Client: The target is a 14-3-3 domain-containing protein: MLKVVNQRMGDYHRYLAEFLTGEARKVSATQAHEAYKSATEVAQTELAPTHPIRLGLALNFSVFYYEILNSPDRACHLAKQAFDDAIAELDTLSEESYKDSTLIMQLLRDNLTLWTSDLQEETDKADENKVEPADESK

The starting minibinder is: MNTYAKIVFAEVIANLVDQFRSLGPEGSKSGLQTVLDSADEVLAEVAKEENEEIRRRLTAMLEDAKAELRRMMQ

Co-folded model of the target and the binder:
Amino acid sequence: MLKVVNQRMGDYHRYLAEFLTGEARKVSATQAHEAYKSATEVAQTELAPTHPIRLGLALNFSVFYYEILNSPDRACHLAKQAFDDAIAELDTLSEESYKDSTLIMQLLRDNLTLWTSDLQEETDKADENKVEPADESK
Amino acid sequence: MNTYAKIVFAEVIANLVDQFRSLGPEGSKSGLQTVLDSADEVLAEVAKEENEEIRRRLTAMLEDAKAELRRMMQ
Repeated sequence: MLKVVNQRMGDYHRYLAEFLTGEARKVSATQAHEAYKSATEVAQTELAPTHPIRLGLALNFSVFYYEILNSPDRACHLAKQAFDDAIAELDTLSEESYKDSTLIMQLLRDNLTLWTSDLQEETDKADENKVEPADESK
Repeated sequence: MNTYAKIVFAEVIANLVDQFRSLGPEGSKSGLQTVLDSADEVLAEVAKEENEEIRRRLTAMLEDAKAELRRMMQ
């Protein structure tokens, strides 16, 4: 019985992955990926780049790429895009909205810094410093 | 809003609350009002969810997140 509901709601996708095995785990990750994509389309259509929910969604989605899908390149690109888009519009925010948005932006930057440093360190150690991501997403 | 998006936005709010709590007092407590308002917006969309079990679970998740936000804002 699931009598102890996860008190940290952000771990629901990880709980499903740990609770499921094999093929069921793969289906859960696919469903989560589709959910993130659907939510991202809504956020990009209806919310400004500095909106805390849009930024928080980008944060969660990037962590999902990094930790669940093992796609650190996609995780970094998503986090960087959300951060840069928010920076471009930060000057238009009131001082009150600015504080909310910068808290979440700090989290994005921290992850991006950590993940970019890890990728460069692994590349240097593996002697695979020949390939840079040349994909320039708009 | 479709059901998947409602689930993800509720999760986003819950994760944001966890992250803000982990940052401790260095975060701006007066700046959390926008997230609280956003939780109310997501609750309004969740109220329209036809699946009663999903609606009940997401409402509980969001109300818990709001209670924690209010404690951090005091």

Consultant: Every structure and outcome here reflects how a computational model sees the interface, and none is a laboratory measurement.

Client: How does the binder fare with p.Leu16Phe + p.Leu32Ile?

Consultant: Leu16, in binder helix 1, rests against target Ile104, while Leu32, in helix 2, has a backbone hydrogen bond to target Asp100. The mutant scores below the start, which remains the working design. It has no reliable placement on the target. The larger ring may crowd Ile104, or the β-branched isoleucine may strain its helix, but the two effects cannot be separated.

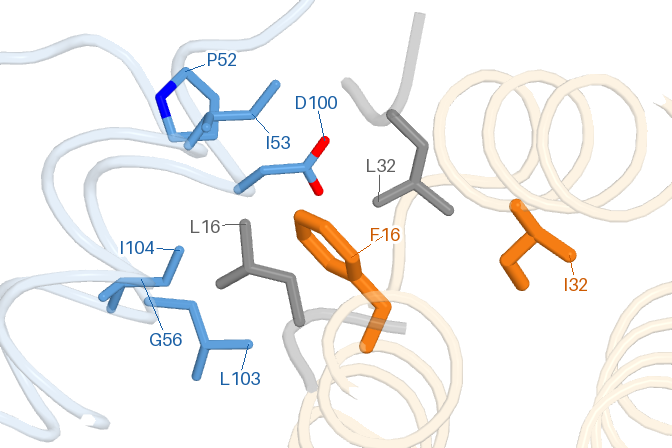
The p.Leu16Phe + p.Leu32Ile sites, with old side chains gray, new ones orange, and target residues, including Asp100, Leu103 and Ile104, blue. Each close-up shows one of several predicted models, with close polar atoms joined by dashes; only those that persist from model to model count as bonds in the text.

Client: What about p.Val12Tyr?

Consultant: Val12 of helix 1 nestles against target Gly56, Leu57 and Asn60. Tyrosine here scores below the working design, and its contacts are uncertain. A glycine on a target helix lets a partner approach closely, so there is probably room for valine but not for a long aromatic side chain.

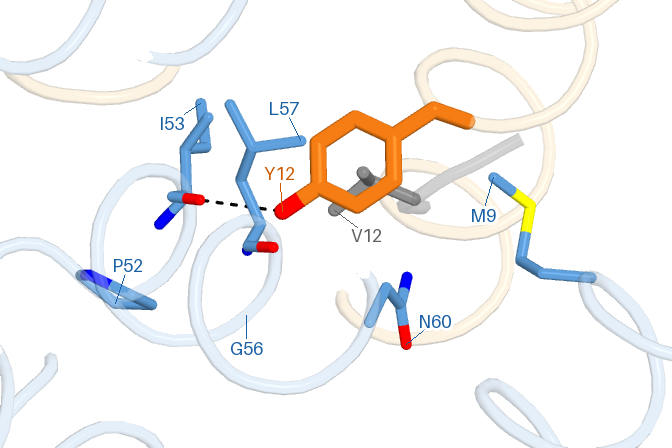
Replacement p.Val12Tyr beside target Gly56, Leu57 and Asn60.

Client: And p.Val8Phe, one turn earlier?

Consultant: Binder Val8 lies against target Ala35, Tyr36 and Ala39. This mutant scores below the working design. The prediction settles on no trustworthy arrangement, plausibly because phenylalanine wedges apart helices that valine and the target's alanines allow to sit close.

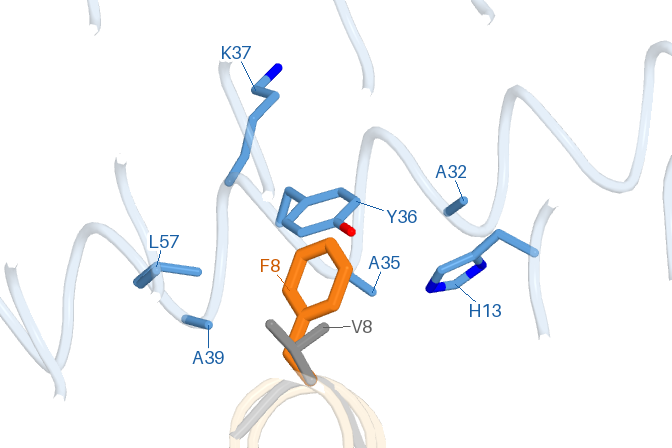
Replacement p.Val8Phe, overlaid on the earlier design's pose, with target Ala35, Tyr36 and Ala39.

Client: What does p.Ile13Met do?

Consultant: Ile13, in helix 1, only grazes target Ile53. With methionine, the binder scores below the working design and lacks a dependable position. So faint a contact hardly explains that, though isoleucine may help support the binder's own fold.

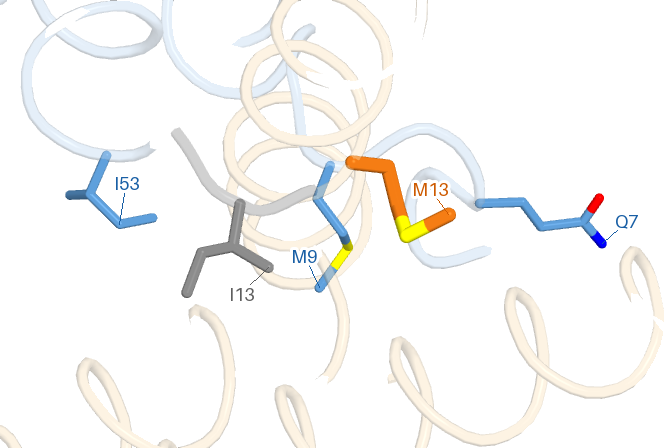
Replacement p.Ile13Met, superimposed on the earlier pose, near target Gln7, Met9 and Ile53.

Client: How about p.Gln33Lys?

Consultant: Gln33 sits in helix 2 and has no consistent contact with the target. The mutant scores about level with the working design, so glutamine stays. The lysine just brushes target Glu96. Their charges are opposite, but a glancing encounter, probably surrounded by water, would be expected to add little.

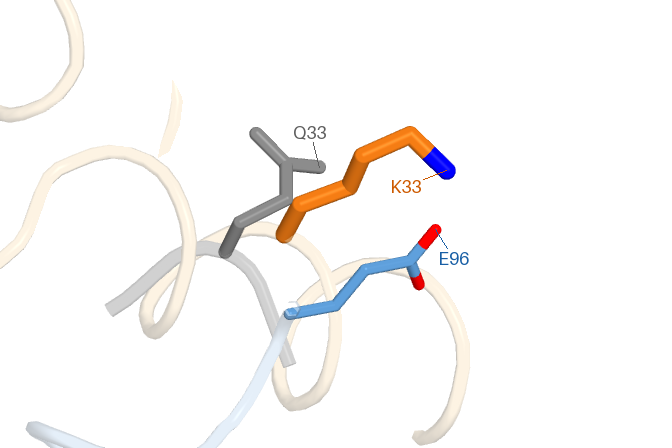
Replacement p.Gln33Lys with target Glu96.

Client: And its neighbour, p.Thr34Trp?

Consultant: Binder Thr34 leans on target Pro52. Tryptophan scores below the working design, leaving the binding geometry unresolved. A likely reason is that its double ring cannot fit where the compact threonine meets the rigid proline.

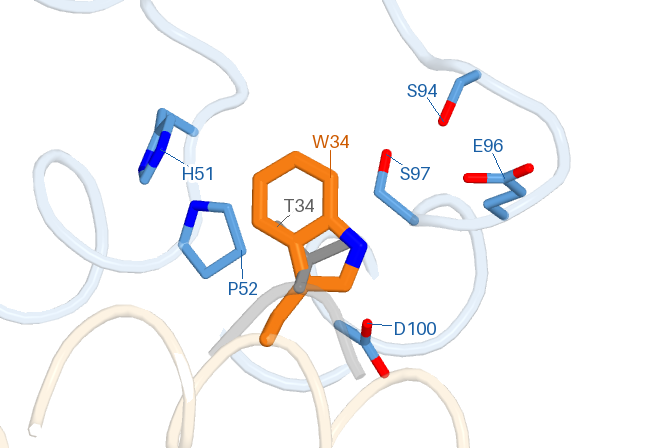
Replacement p.Thr34Trp among target His51, Pro52, Glu96 and Asp100.

Client: What happens with p.Glu11Asp?

Consultant: Glu11, in helix 1, makes only light contact with target Tyr12, Tyr36 and Asn60. This mutant scores far above the start and becomes the working design. Asp11 settles against target Tyr12, while binder Asp18 loses its packing against target Arg8. Aspartate keeps the charge and is one carbon shorter, so it may fit more neatly in this particular background. The contacts alone do not account for so large a gain.

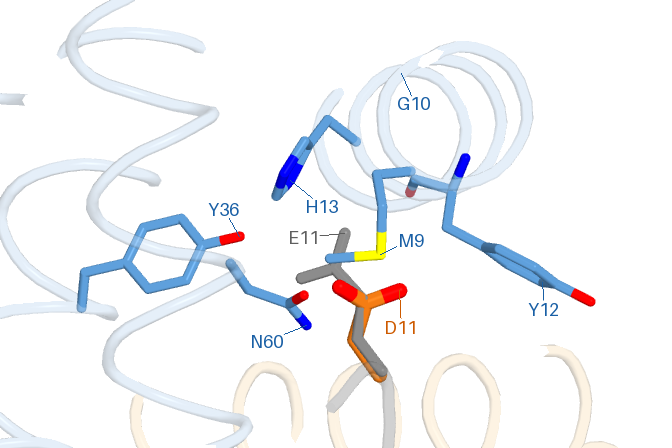
Replacement p.Glu11Asp with target Tyr12, Tyr36 and Asn60.

Client: Where does p.Asp18Met land?

Consultant: Asp18 of helix 1 now just skims target Arg8 and Tyr12. Methionine scores far below the working design, with no credible placement. Losing a negative charge near an arginine could matter even without close packing, although that is a tentative reading of slight contacts.

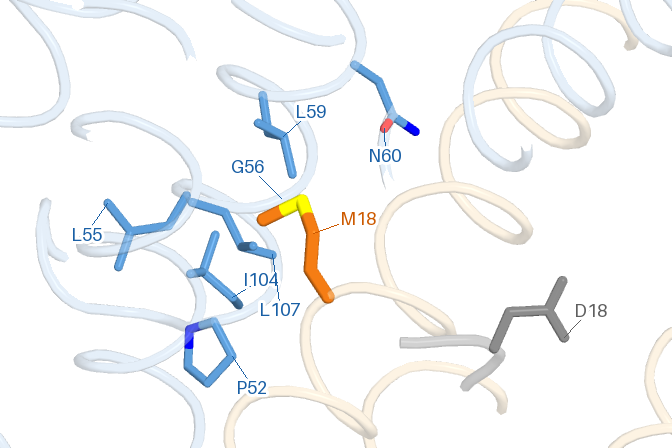
Replacement p.Asp18Met, laid over the earlier pose, with target Gly56, Asn60, Ile104 and Leu107.

Client: What comes of p.Val35Asn?

Consultant: Val35, in helix 2, is at the fringe of target Pro52 and Asp100. The result is far below the working design, and the new contacts cannot be trusted. Asparagine is polar and a poor helix former, so it may unsettle the helix that faces this patch.

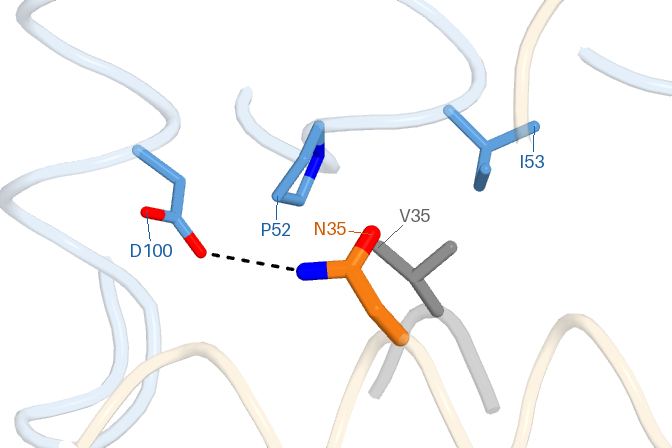
Replacement p.Val35Asn near target Pro52, Ile53 and Asp100.

Client: And p.Ile7Trp?

Consultant: Ile7 of helix 1 makes hydrophobic contact with target Leu16 and Leu20. The mutant scores far below the working design. No clear binding mode emerges. Since tryptophan is also largely hydrophobic, its size and shape are the likelier problem.

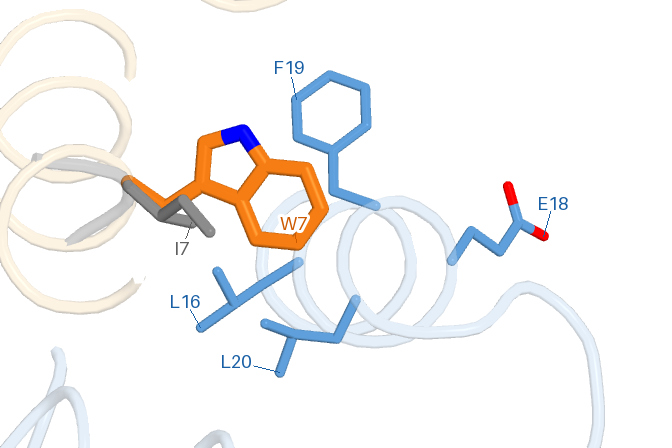
Replacement p.Ile7Trp, overlaid on the earlier pose, beside target Leu16, Phe19 and Leu20.

Client: What about reversing a charge with p.Arg57Glu?

Consultant: Arg57, in helix 3, lies along target Phe19. Glutamate there scores far below the working design, and the binder's position becomes uncertain. One possibility is that the new negative charge is repelled by nearby target Glu18.

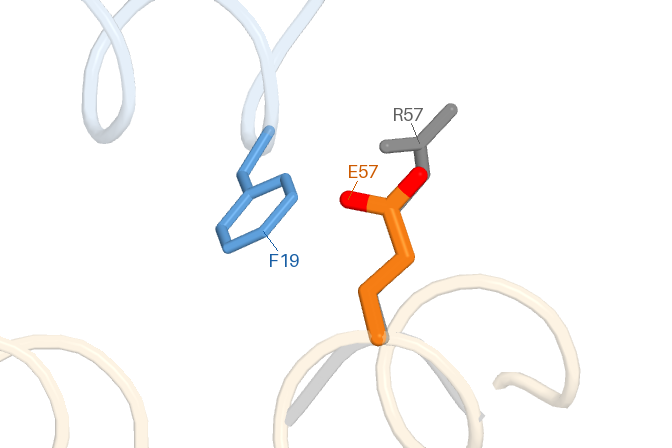
Replacement p.Arg57Glu, superimposed on the earlier pose, with target Phe19.

Client: How does p.Tyr4Gly + p.Asp11Glu compare?

Consultant: In helix 1, Tyr4 rests on target Leu20 and Ala35, and Asp11 on target Tyr12. The pair scores far above the working design and takes its place. Gly4 scarcely reaches target Ala35, while the restored Glu11 lies against target Tyr12 and Tyr15. Binder Ala5 gains packing with target Ser38, and binder Val12 with target Asn60.

Removing the bulky ring may let helix 1 seat more closely. Glycine is now the only difference from the start, so it earns the credit for the gain over that design. Which acid suits position 11 alongside glycine remains untested.

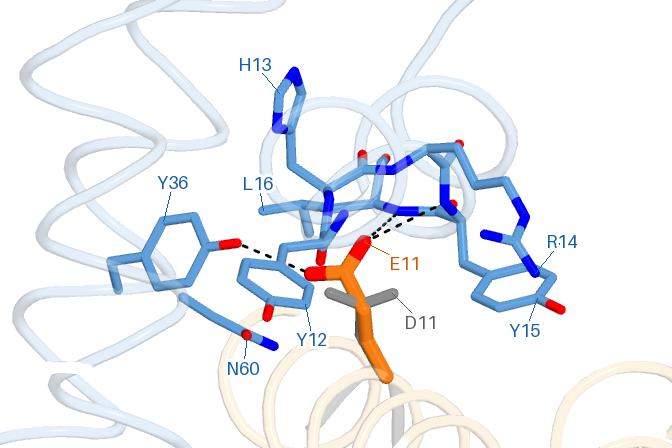
Replacement p.Asp11Glu among target Tyr12, Tyr15, Tyr36 and Asn60.

Client: What does p.Gly31Leu do?

Consultant: Gly31, in helix 2, shares a backbone-to-backbone hydrogen bond with target Glu96. Leucine scores above the working design and is carried forward. It fits against target Pro52 and Asp100, with a backbone hydrogen bond to the latter. Binder Ser30 now meets target Glu96 and hydrogen bonds to target Asp100, although binder Leu16 loses its packing with target Ile104. Leucine probably fills space that glycine leaves empty, and may also steady the start of the helix.

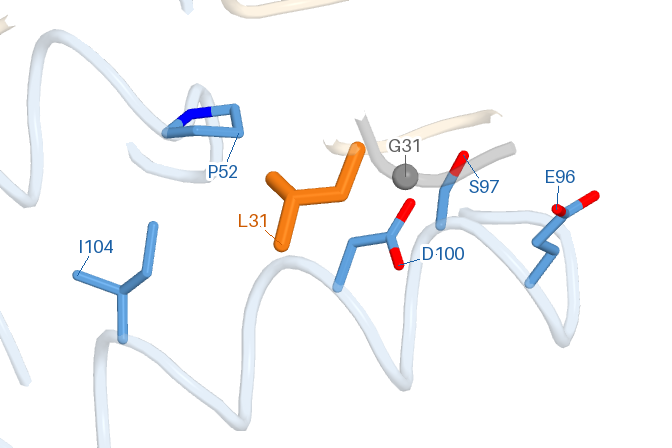
Replacement p.Gly31Leu with target Pro52, Glu96 and Asp100.

Client: And p.Gly4Ser + p.Ala5Glu?

Consultant: In helix 1, Gly4 lightly touches target Ala35, and Ala5 sits against target Ser38 and Ala39. The mutant scores much the same as the working design and is not kept. Ser4 rests on target Ala35, while Glu5 hydrogen bonds to target Ser38 and contacts both it and target Val42. However, binder Asn2 loses its hydrogen bond to that serine, and binder Ile7 and Val12 lose their packing with target Leu16 and Asn60, respectively. The gains and losses appear to cancel.

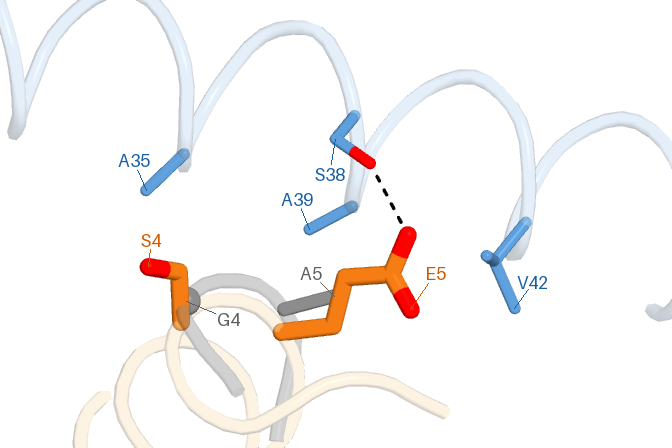
Replacements p.Gly4Ser + p.Ala5Glu beside target Ala35, Ser38, Ala39 and Val42.

Client: What happens with p.Ser28Gln + p.Ser30Phe?

Consultant: Ser28, in a binder loop, and Ser30, in helix 2, both hydrogen bond to target Asp100, and Ser30 also touches target Glu96. Together the replacements score far below the working design, with no convincing arrangement. Small hydroxyl groups seem well matched to this acidic patch, where glutamine may overreach and a phenyl ring cannot supply the hydrogen bond. Either replacement, or both, could be responsible.

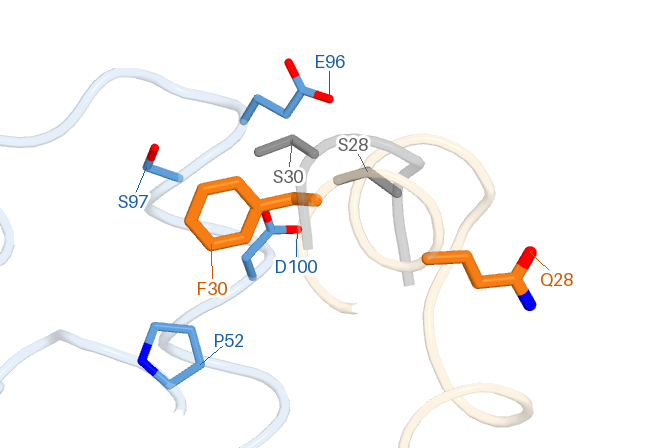
Replacements p.Ser28Gln + p.Ser30Phe, laid over the earlier pose, near target Glu96, Ser97 and Asp100.

Client: How about p.Arg57Met + p.Met61Ala?

Consultant: In helix 3, Arg57 now forms a salt bridge with target Glu18 and lies on target Phe19, while Met61 meets target Tyr15. This mutant scores on a par with the working design, which stays unchanged. Neither new residue keeps a steady hold on the target, but the binder shifts and its Glu11 gains a hydrogen bond to target Tyr36, which may compensate. That suggests the earlier glutamate at position 57 suffers more from its negative charge than from the absence of arginine, though the backgrounds differ.

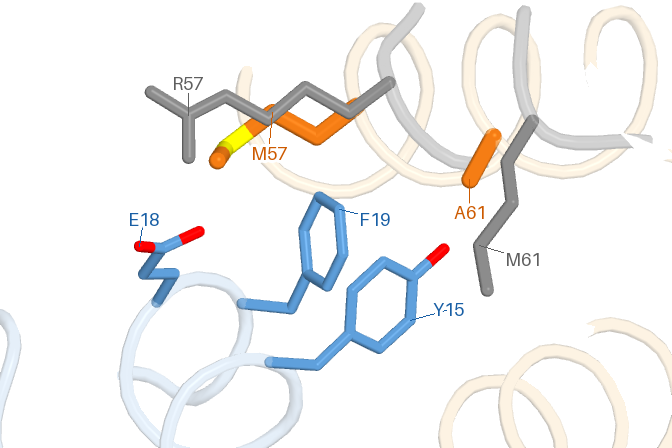
Replacements p.Arg57Met + p.Met61Ala with target Tyr15, Glu18 and Phe19.

Client: Which design ranks highest overall?

Consultant: The one carrying p.Tyr4Gly + p.Gly31Leu, with position 11 back at its starting glutamate. It scores far above the start, and its interface is predicted with confidence.

Its sequence is: MNTGAKIVFAEVIANLVDQFRSLGPEGSKSLLQTVLDSADEVLAEVAKEENEEIRRRLTAMLEDAKAELRRMMQ

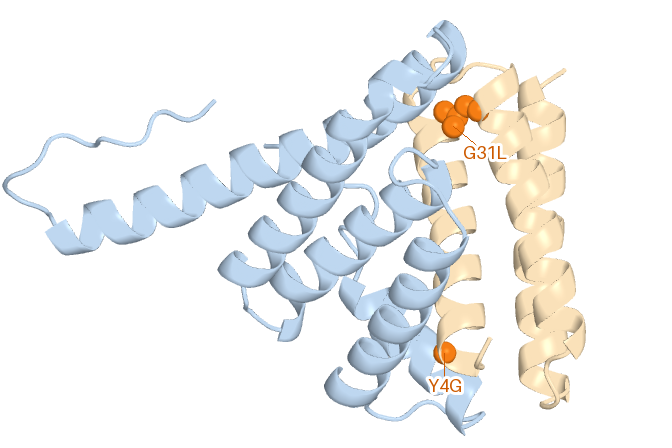
The whole final complex, with the target pale blue, the binder pale orange, and the changes from the start, p.Tyr4Gly + p.Gly31Leu, as orange spheres.

Client: So what does this target want from a binder?

Consultant: The predictions favor a closely seated, mostly hydrophobic helix 1. Compact valines at binder positions 8 and 12 suit the target surfaces around Ala35 and Gly56. Binder Ile7 meets target Leu16 and Phe19, and binder Phe9, never varied, spans target Ala39, Val42, Ala43, Ile53 and Leu57. Position 4 does best small, and position 11 holds an acid against target Tyr12, with a preferred length that may depend on its neighbours.

Around the start of helix 2, they favor serines at binder positions 28 and 30 for hydrogen bonds to target Asp100, with leucine at 31 and a compact threonine at 34 against target Pro52. Helix 3 covers target Tyr15, Glu18 and Phe19 through binder Ile54, Arg57, Leu58 and Met61, though the contacts from 57 and 61 appear dispensable.

The predictions argue against large aromatics at binder positions 7, 8, 12 and 34, and against a negative charge at 57. They also favor keeping binder Ile13, Asp18 and Val35, a reminder that a residue with little target contact is not necessarily free to change.